The binder covers a mixed surface on prefoldin subunit 6 from Pentapetalae: the edge and hydrophobic face of a pair of strands, and neighbouring helices that mingle nonpolar and charged side chains.

The target sequence is MISASFKRNELVLKELDLLREDANVYKLIGPVLVKQDLAEANANVRKRIEYISAELKRLDATVQDLEEKQNSKRDTILKLQQRIQSVQAGKGKA

The starting design, a minibinder of 83 residues, is DDDEELVFEVEPEDVAIRLYEDKDGRYTLSLDGNLIFSFPSGFTLFAYMDGDRVIIVVQDGDDVVLLIRYDADKNEFEVLDVQ

A model of the two together, with the target as the first chain:
Amino acid sequence: MISASFKRNELVLKELDLLREDANVYKLIGPVLVKQDLAEANANVRKRIEYISAELKRLDATVQDLEEKQNSKRDTILKLQQRIQSVQAGKGKA
Amino acid sequence: DDDEELVFEVEPEDVAIRLYEDKDGRYTLSLDGNLIFSFPSGFTLFAYMDGDRVIIVVQDGDDVVLLIRYDADKNEFEVLDVQ
Repeated sequence: MISASFKRNELVLKELDLLREDANVYKLIGPVLVKQDLAEANANVRKRIEYISAELKRLDATVQDLEEKQNSKRDTILKLQQRIQSVQAGKGKA
Repeated sequence: DDDEELVFEVEPEDVAIRLYEDKDGRYTLSLDGNLIFSFPSGFTLFAYMDGDRVIIVVQDGDDVVLLIRYDADKNEFEVLDVQ
């Protein structure tokens, strides 16, 4: 779930904030670890968190819409069941 | 050990961090022999090193799948999150 991904990226950022300014960063590119700039790596993690946050906002809106549709269908089923019972009860009142 | 080849080795202190690639194209991360993780070649690994502190992050795209910290004061690798 995207909210779990947001949480994990926040944990990464918290750990990176504890590092000294002279920390070394390496990224695996193919079979080789290539040195990266720490300030740039931190900026990339922050940008990733921003992107995921925006995705979470869009997903929350979609979930809310789907829940509304589900509730509407549930209400329709209940109303149809009541109409079926009324028709069946009217049939038996003969 | 089964036809694995050493891809990367770093020893920030007395701790050996080794990355191996096997013949099937999978990577195996070995942390001082005590913690071993495997992941496919499509995942990305970052290693952050600050004297006696090491942070390892393994990602599938933007999704963090493994987060490990070495605490030199405790001489322990600590898994902070894994999927």

All structures and binding effects described here are computed predictions, with no laboratory measurement behind them. At the start, the binder's fourth strand pairs with the backbone of target N24, Y26 and L28, while its later strands lie against the helices. Each variant is made from, and compared with, the best design so far, called the parent.

Is binding better after Q59E+D62L+Q83A, or not? Binder Q59, in the fifth strand, hydrogen-bonds to target R48, loop residue D62 forms a salt bridge with the same arginine, and the terminal Q83 rests on target R8.

Better, the prediction says, and this variant becomes the parent. E59 takes over the salt bridge, while L62 lies against target R48 and Y51 and hydrogen-bonds through its backbone to target S5 and N9. A83 only grazes target R8, and binder D81 loses its salt bridge there. Moving the charge may free position 62 for nonpolar packing, though no single mutation can be credited.

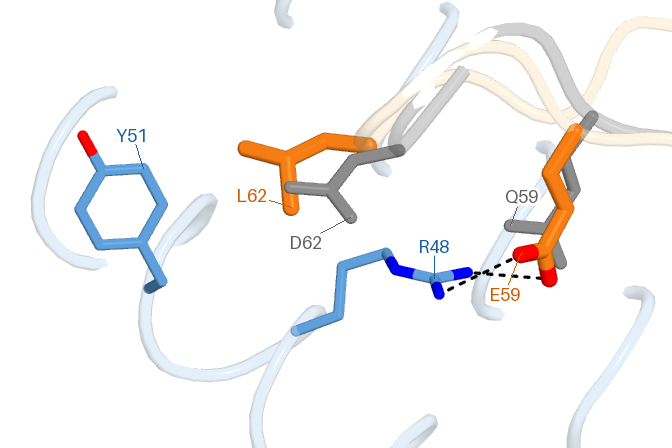
D62L and Q59E are shown with old side chains in gray, new ones in orange, and target R48 and Y51 in blue. Dashes in these pictures mark polar contacts in a single prediction; the description keeps to bonds found in a majority of the models.

Which way does F8I+L80D shift affinity? Binder F8, in the first strand, touches target L33, and L80, in the seventh, lies against target E15.

Downward; predicted affinity drops, and the parent stays. I8 still reaches target L33, but D80 has no lasting contact, and binder D81 comes away from target R8. An aspartate beside a glutamate plausibly trades packing for repulsion, although the smaller side chain at position 8 may also cost something.

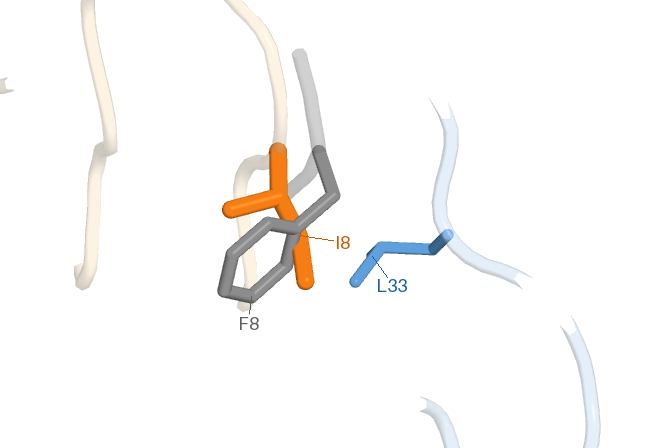
F8I is shown beside target L33.

In which direction does F39W+V64L+L80F push binding? Binder F39, in a loop, brushes target L28. V64, in the sixth strand, nestles among target R8, N9 and V12, with a backbone hydrogen bond to that arginine, and L80 meets target E15.

Steeply downward, as modelled. The variant cannot be placed reliably on the target, so its contacts are unknown. All three side chains grow, and crowding at the closely surrounded position 64 is one possible cause.

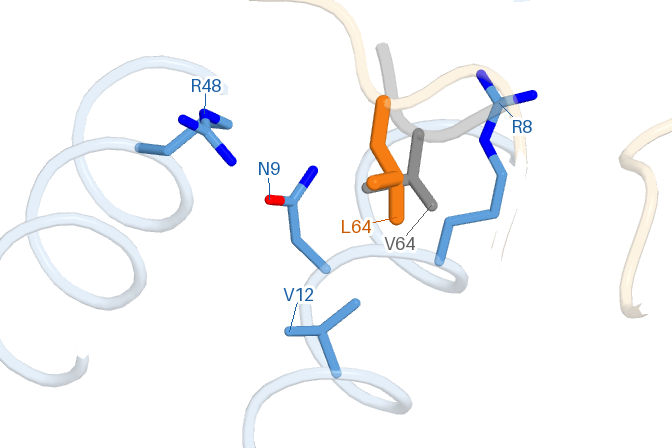
V64L is shown with target R8, N9, V12 and R48.

Up, down or flat: how does L45E+D81E affect binding? Binder L45, in the fourth strand, both pairs with the backbone of target L28 and presses against it, while D81, in the seventh, touches target R8.

Far down in the prediction, with no dependable bound arrangement. A charge in the hydrophobic patch around target L28 seems a likelier culprit than the lengthened acid at position 81, but the two are not tested apart.

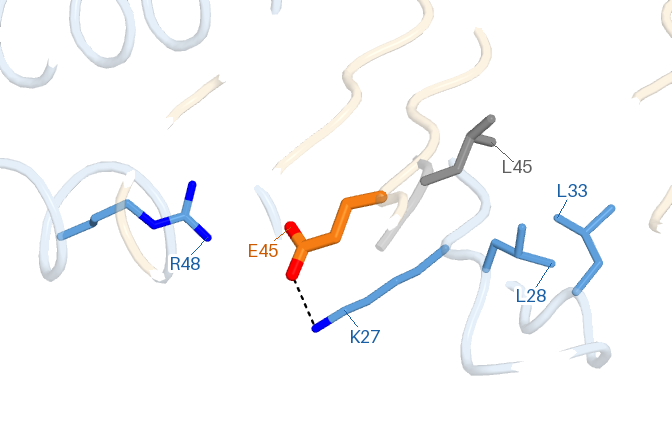
L45E is shown with target K27, L28, L33 and R48.

Does D81A help or harm binding? In the parent, this binder aspartate lies against target R8 without forming a salt bridge.

It helps predicted binding, and the variant becomes the parent. A81 rests on the same arginine, so the contacts alone do not explain the gain. Perhaps alanine offers similar packing without the cost of stripping water from an unpaired carboxylate.

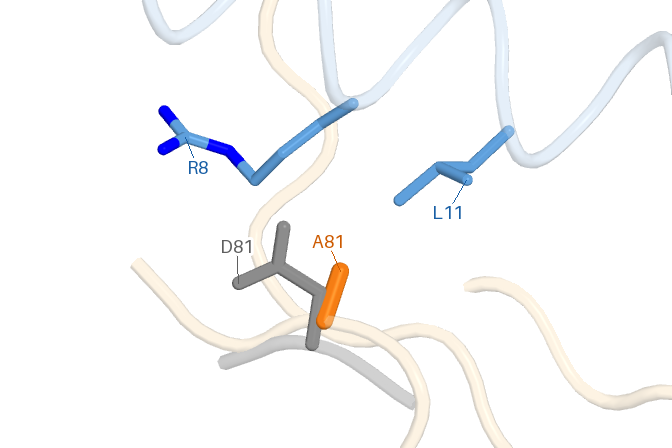
D81A is shown near target R8 and L11.

What effect does E13D+M49V have on binding? Binder E13 sits in a loop with no persistent target contact. M49, in the fourth strand, pairs with the backbone of target N24 and leans on target Y26.

A neutral one: computed binding is about the same, and neither mutation is kept. D13 remains out of steady contact, and V49 makes both of methionine's interactions, as suits a nonpolar residue that favours strands.

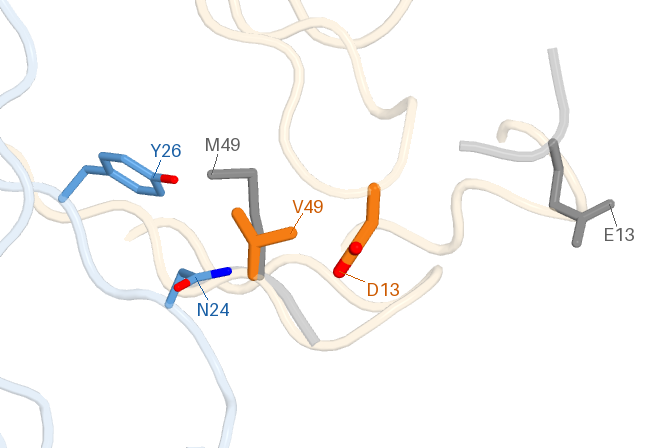
M49V and E13D are shown with target N24 and Y26.

Is binding better after V64D, or not? This binder valine sits against R8, N9 and V12 on the target helix and hydrogen-bonds to the arginine through its backbone.

No, it is predicted to be far worse, and no trustworthy placement emerges. Despite the nearby arginine, the site probably cannot accommodate a partly buried charge. Leucine here also belonged to a much poorer variant, which hints that shape matters as well as hydrophobicity.

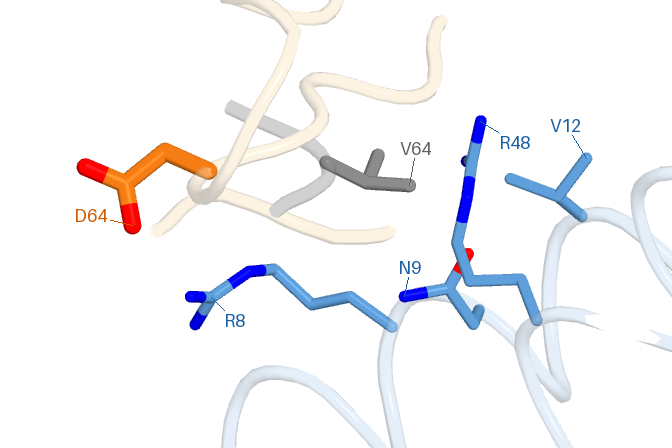
V64D, laid onto the earlier design's pose, is shown with target R8, N9, V12 and R48.

Which way does M49V alone shift affinity? The binder's methionine contacts target Y26, and its backbone pairs with target N24.

Neither way; expected affinity hardly changes, and the parent stays. Valine preserves both interactions. Elsewhere, binder F8 gains contact with target Y26, and binder R53 loses a salt bridge to target E15. Methionine's length appears dispensable.

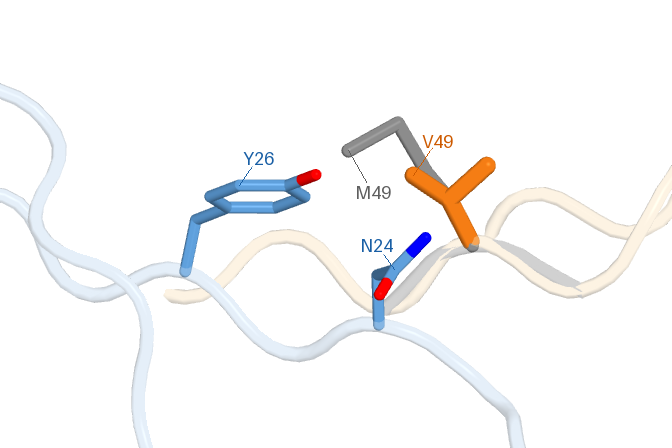
M49V is shown beside target N24 and Y26.

In which direction does P12V+F37P push binding? Neither binder P12, in the first strand, nor F37, in a loop, holds a steady contact with the target.

Upward, by the prediction, and both mutations pass into the parent. Binder V12 now lies against target Y26, while P37 makes no lasting contact. Binder E13 gains a hydrogen bond to target N24 and binder F8 reaches target P31, though binder R69 loses its packing against target E15. Replacing proline with a strand-favouring residue may let the first strand settle onto the target, but an indirect contribution from F37P cannot be excluded.

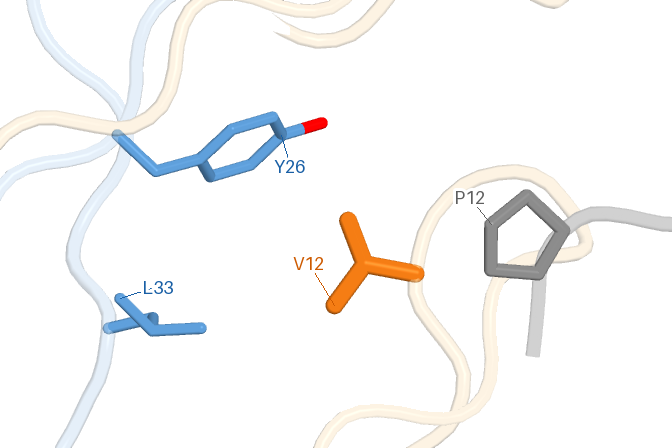
P12V is shown with target Y26 and L33, the old binder laid onto the new pose.

Up, down or flat: how does A47L+M49V affect binding? In the binder's fourth strand, A47 pairs with the backbone of target Y26, while M49 touches that tyrosine and pairs with target N24.

Flat, as computed, so the parent is unchanged. The backbone bonds persist and both new side chains touch target Y26, but binder F46 loses contact with target V25. The gain and loss may offset each other.

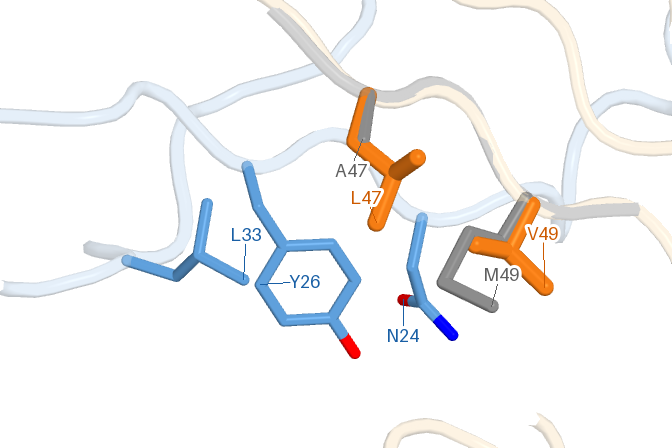
M49V and A47L are shown with target N24, Y26 and L33.

Does F46T+Y48F help or harm binding? On that same binder strand, F46 covers target V25 and K27, and Y48 fits among target L16, L19, V25, L38 and A41.

It harms predicted binding and is set aside. T46 only skims target V25, Y26 and K27, whereas F48 keeps the tyrosine's neighbours. Lost aromatic surface at position 46, the missing hydroxyl at 48, or both could be responsible.

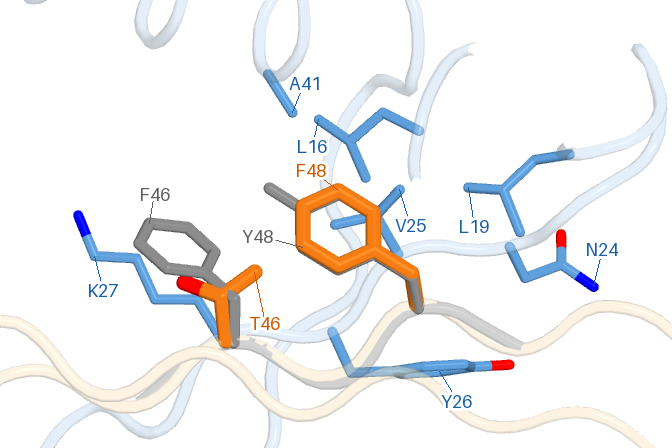
Y48F and F46T are shown with target L16, L19, V25, Y26, K27 and A41.

What is the effect of Y48F by itself? The binder's tyrosine occupies the hollow lined by target L16, L19, V25, L38 and A41.

Unfavourable: modelled binding suffers, and tyrosine stays. F48 retains target L16, L19 and V25 but loses L38 and A41. Those contacts survived in the previous variant, so their loss may not be the whole explanation. The hydroxyl seems to matter, perhaps by positioning the ring or meeting polar groups at the rim.

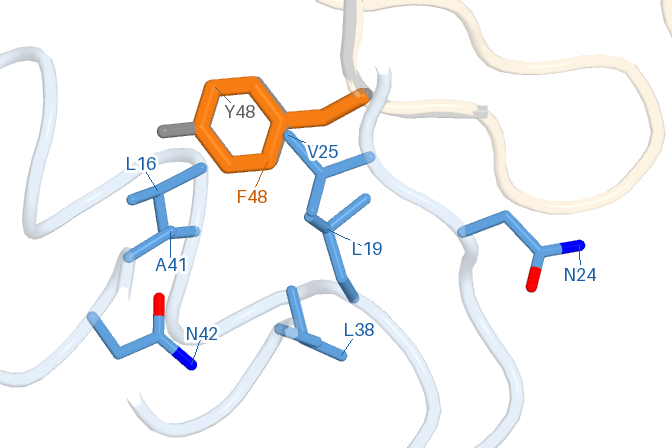
Y48F is shown among target L16, L19, V25, L38, A41 and N42.

Is binding better after M49I+A83Q, or not? Binder M49 pairs with target N24 and touches target Y26, and the terminal A83 scarcely reaches target R8.

Not better; it is predicted to be about the same, and the parent stands. I49 keeps methionine's contacts, the restored Q83 rests on target R8, and binder R53 picks up target L19. These extra contacts apparently add little.

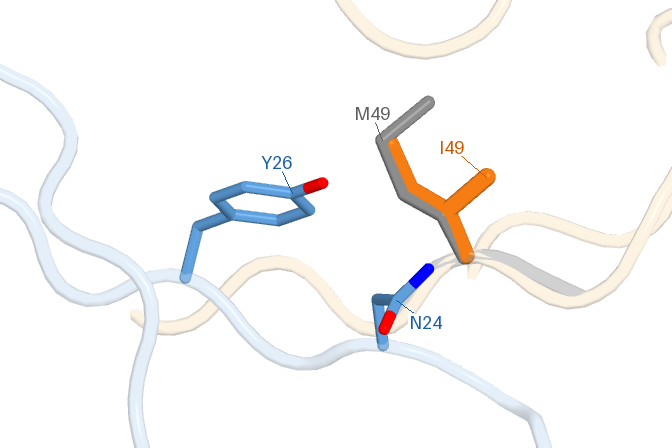
M49I is shown with target N24 and Y26.

Which way does F8T+A47L+F77Y shift affinity? Binder F8 lies across target L28, P31 and L33, A47 pairs with target Y26, and F77, in the seventh strand, has no regular target partner.

Neither way to speak of in the prediction, and nothing is carried forward. T8 exchanges hydrophobic packing for a hydrogen bond to the backbone of target P31, which binder V7 no longer rests on. L47 adds contact with target Y26, and Y77 stays off the interface. Position 8 may be tolerant, or the leucine may mask a loss there.

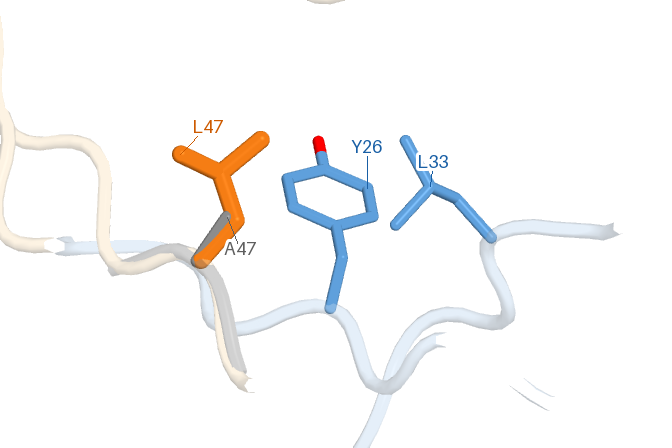
A47L is shown near target Y26 and L33.

In which direction does V57F push binding? Binder V57, in the fifth strand, sits against target V12.

Nowhere much; predicted binding stays put, as does the parent. F57 still meets target V12. Binder Y48 gains a hydrogen bond to target N42, and binder R53 and I55 reach target L19, while binder F46 leaves target V25. The interface seems to absorb the ring through small adjustments, without net benefit.

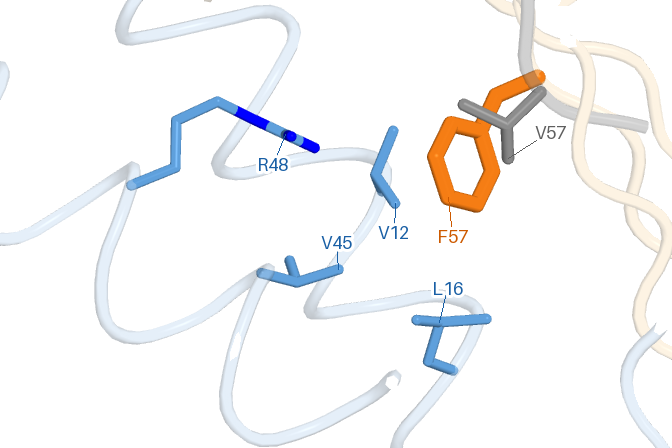
V57F is shown with target V12, L16, V45 and R48.

Up, down or flat: how does V10L+A47V affect binding? Binder V10, in the first strand, lightly touches target L33, and A47 pairs with the backbone of target Y26.

Flat, as modelled, and neither mutation is adopted. L10 still only grazes target L33, V47 maintains the pairing, and binder F46 loses target V25. The added bulk seems to find no useful surface.

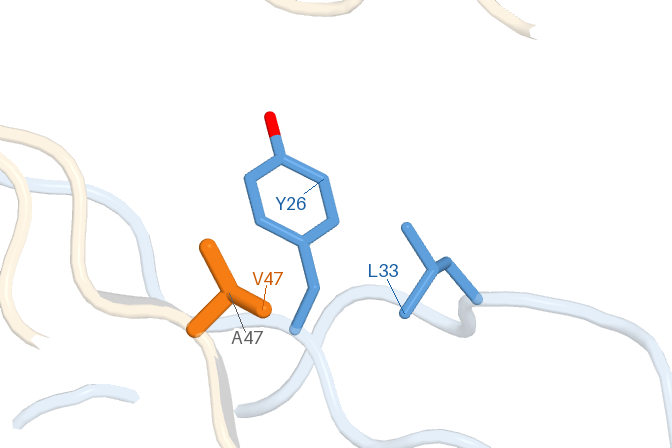
A47V is shown with target Y26 and L33.

Does R18Q help or harm binding? Binder R18, in the second strand, makes no sustained contact with the target.

Neither, really: expected binding is about the same, and the parent is retained. Q18 also finds no partner, so this charge probably matters little to the interface.

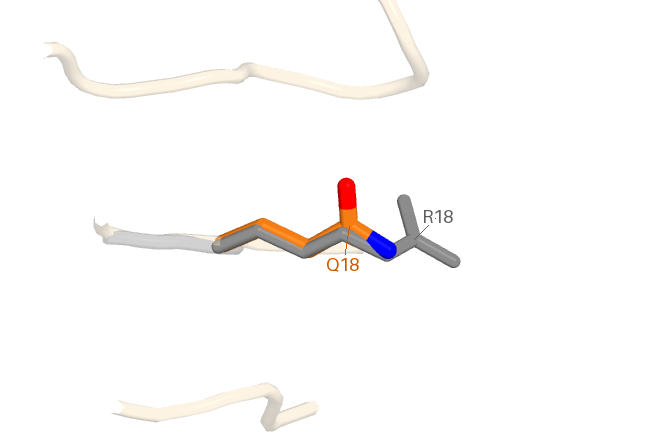
R18Q is shown with no target residue close enough to be drawn.

The best design overall carries P12V+F37P+Q59E+D62L+D81A+Q83A. It is predicted to bind far better than the starting design, and its interface is modelled with confidence.

Its sequence is DDDEELVFEVEVEDVAIRLYEDKDGRYTLSLDGNLIPSFPSGFTLFAYMDGDRVIIVVEDGLDVVLLIRYDADKNEFEVLAVA

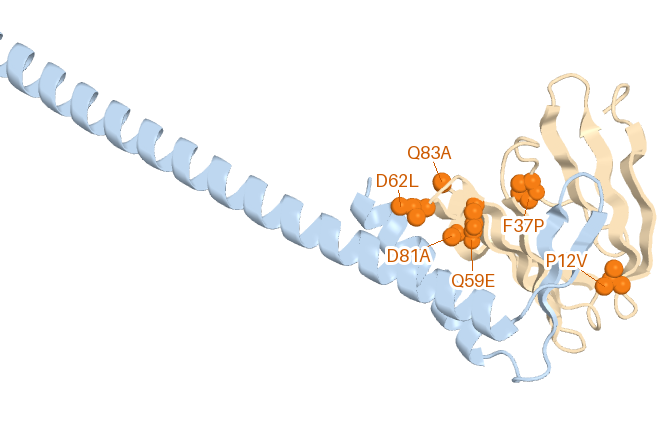
The whole final complex is shown with the target in pale blue, the binder in pale orange, and side chains that differ from the start as orange spheres.

What, then, does this target want from a binder? The predictions favour a strand whose positions 45, 47 and 49 pair with the backbone of target L28, Y26 and N24. Several nonpolar side chains serve about equally at 47 and 49. Binder position 48 prefers tyrosine to phenylalanine, and leucine at 45 and phenylalanine at 46 are worth keeping, although each was changed only alongside another mutation. Nonpolar binder residues, including F8 and V12, cover the face of the target strands.

Along the helices, the favoured design surrounds target V12 with binder V57, V64 and L67, sets L62 against target R48 and Y51, and keeps L80 beside target E15. Its charges meet opposite ones: binder E59 with target R48, binder D63 with target R8, and binder R53 and R69 with target E15. At binder position 81, alanine does better than an unpaired aspartate.

Above all, the predictions argue against acids in place of hydrophobic packing residues, clearly at binder position 64 and probably at 45 and 80. Enlarging positions 39, 64 and 80 together is also strongly disfavoured, while extra bulk at 10, 47 or 57 brings no predicted gain.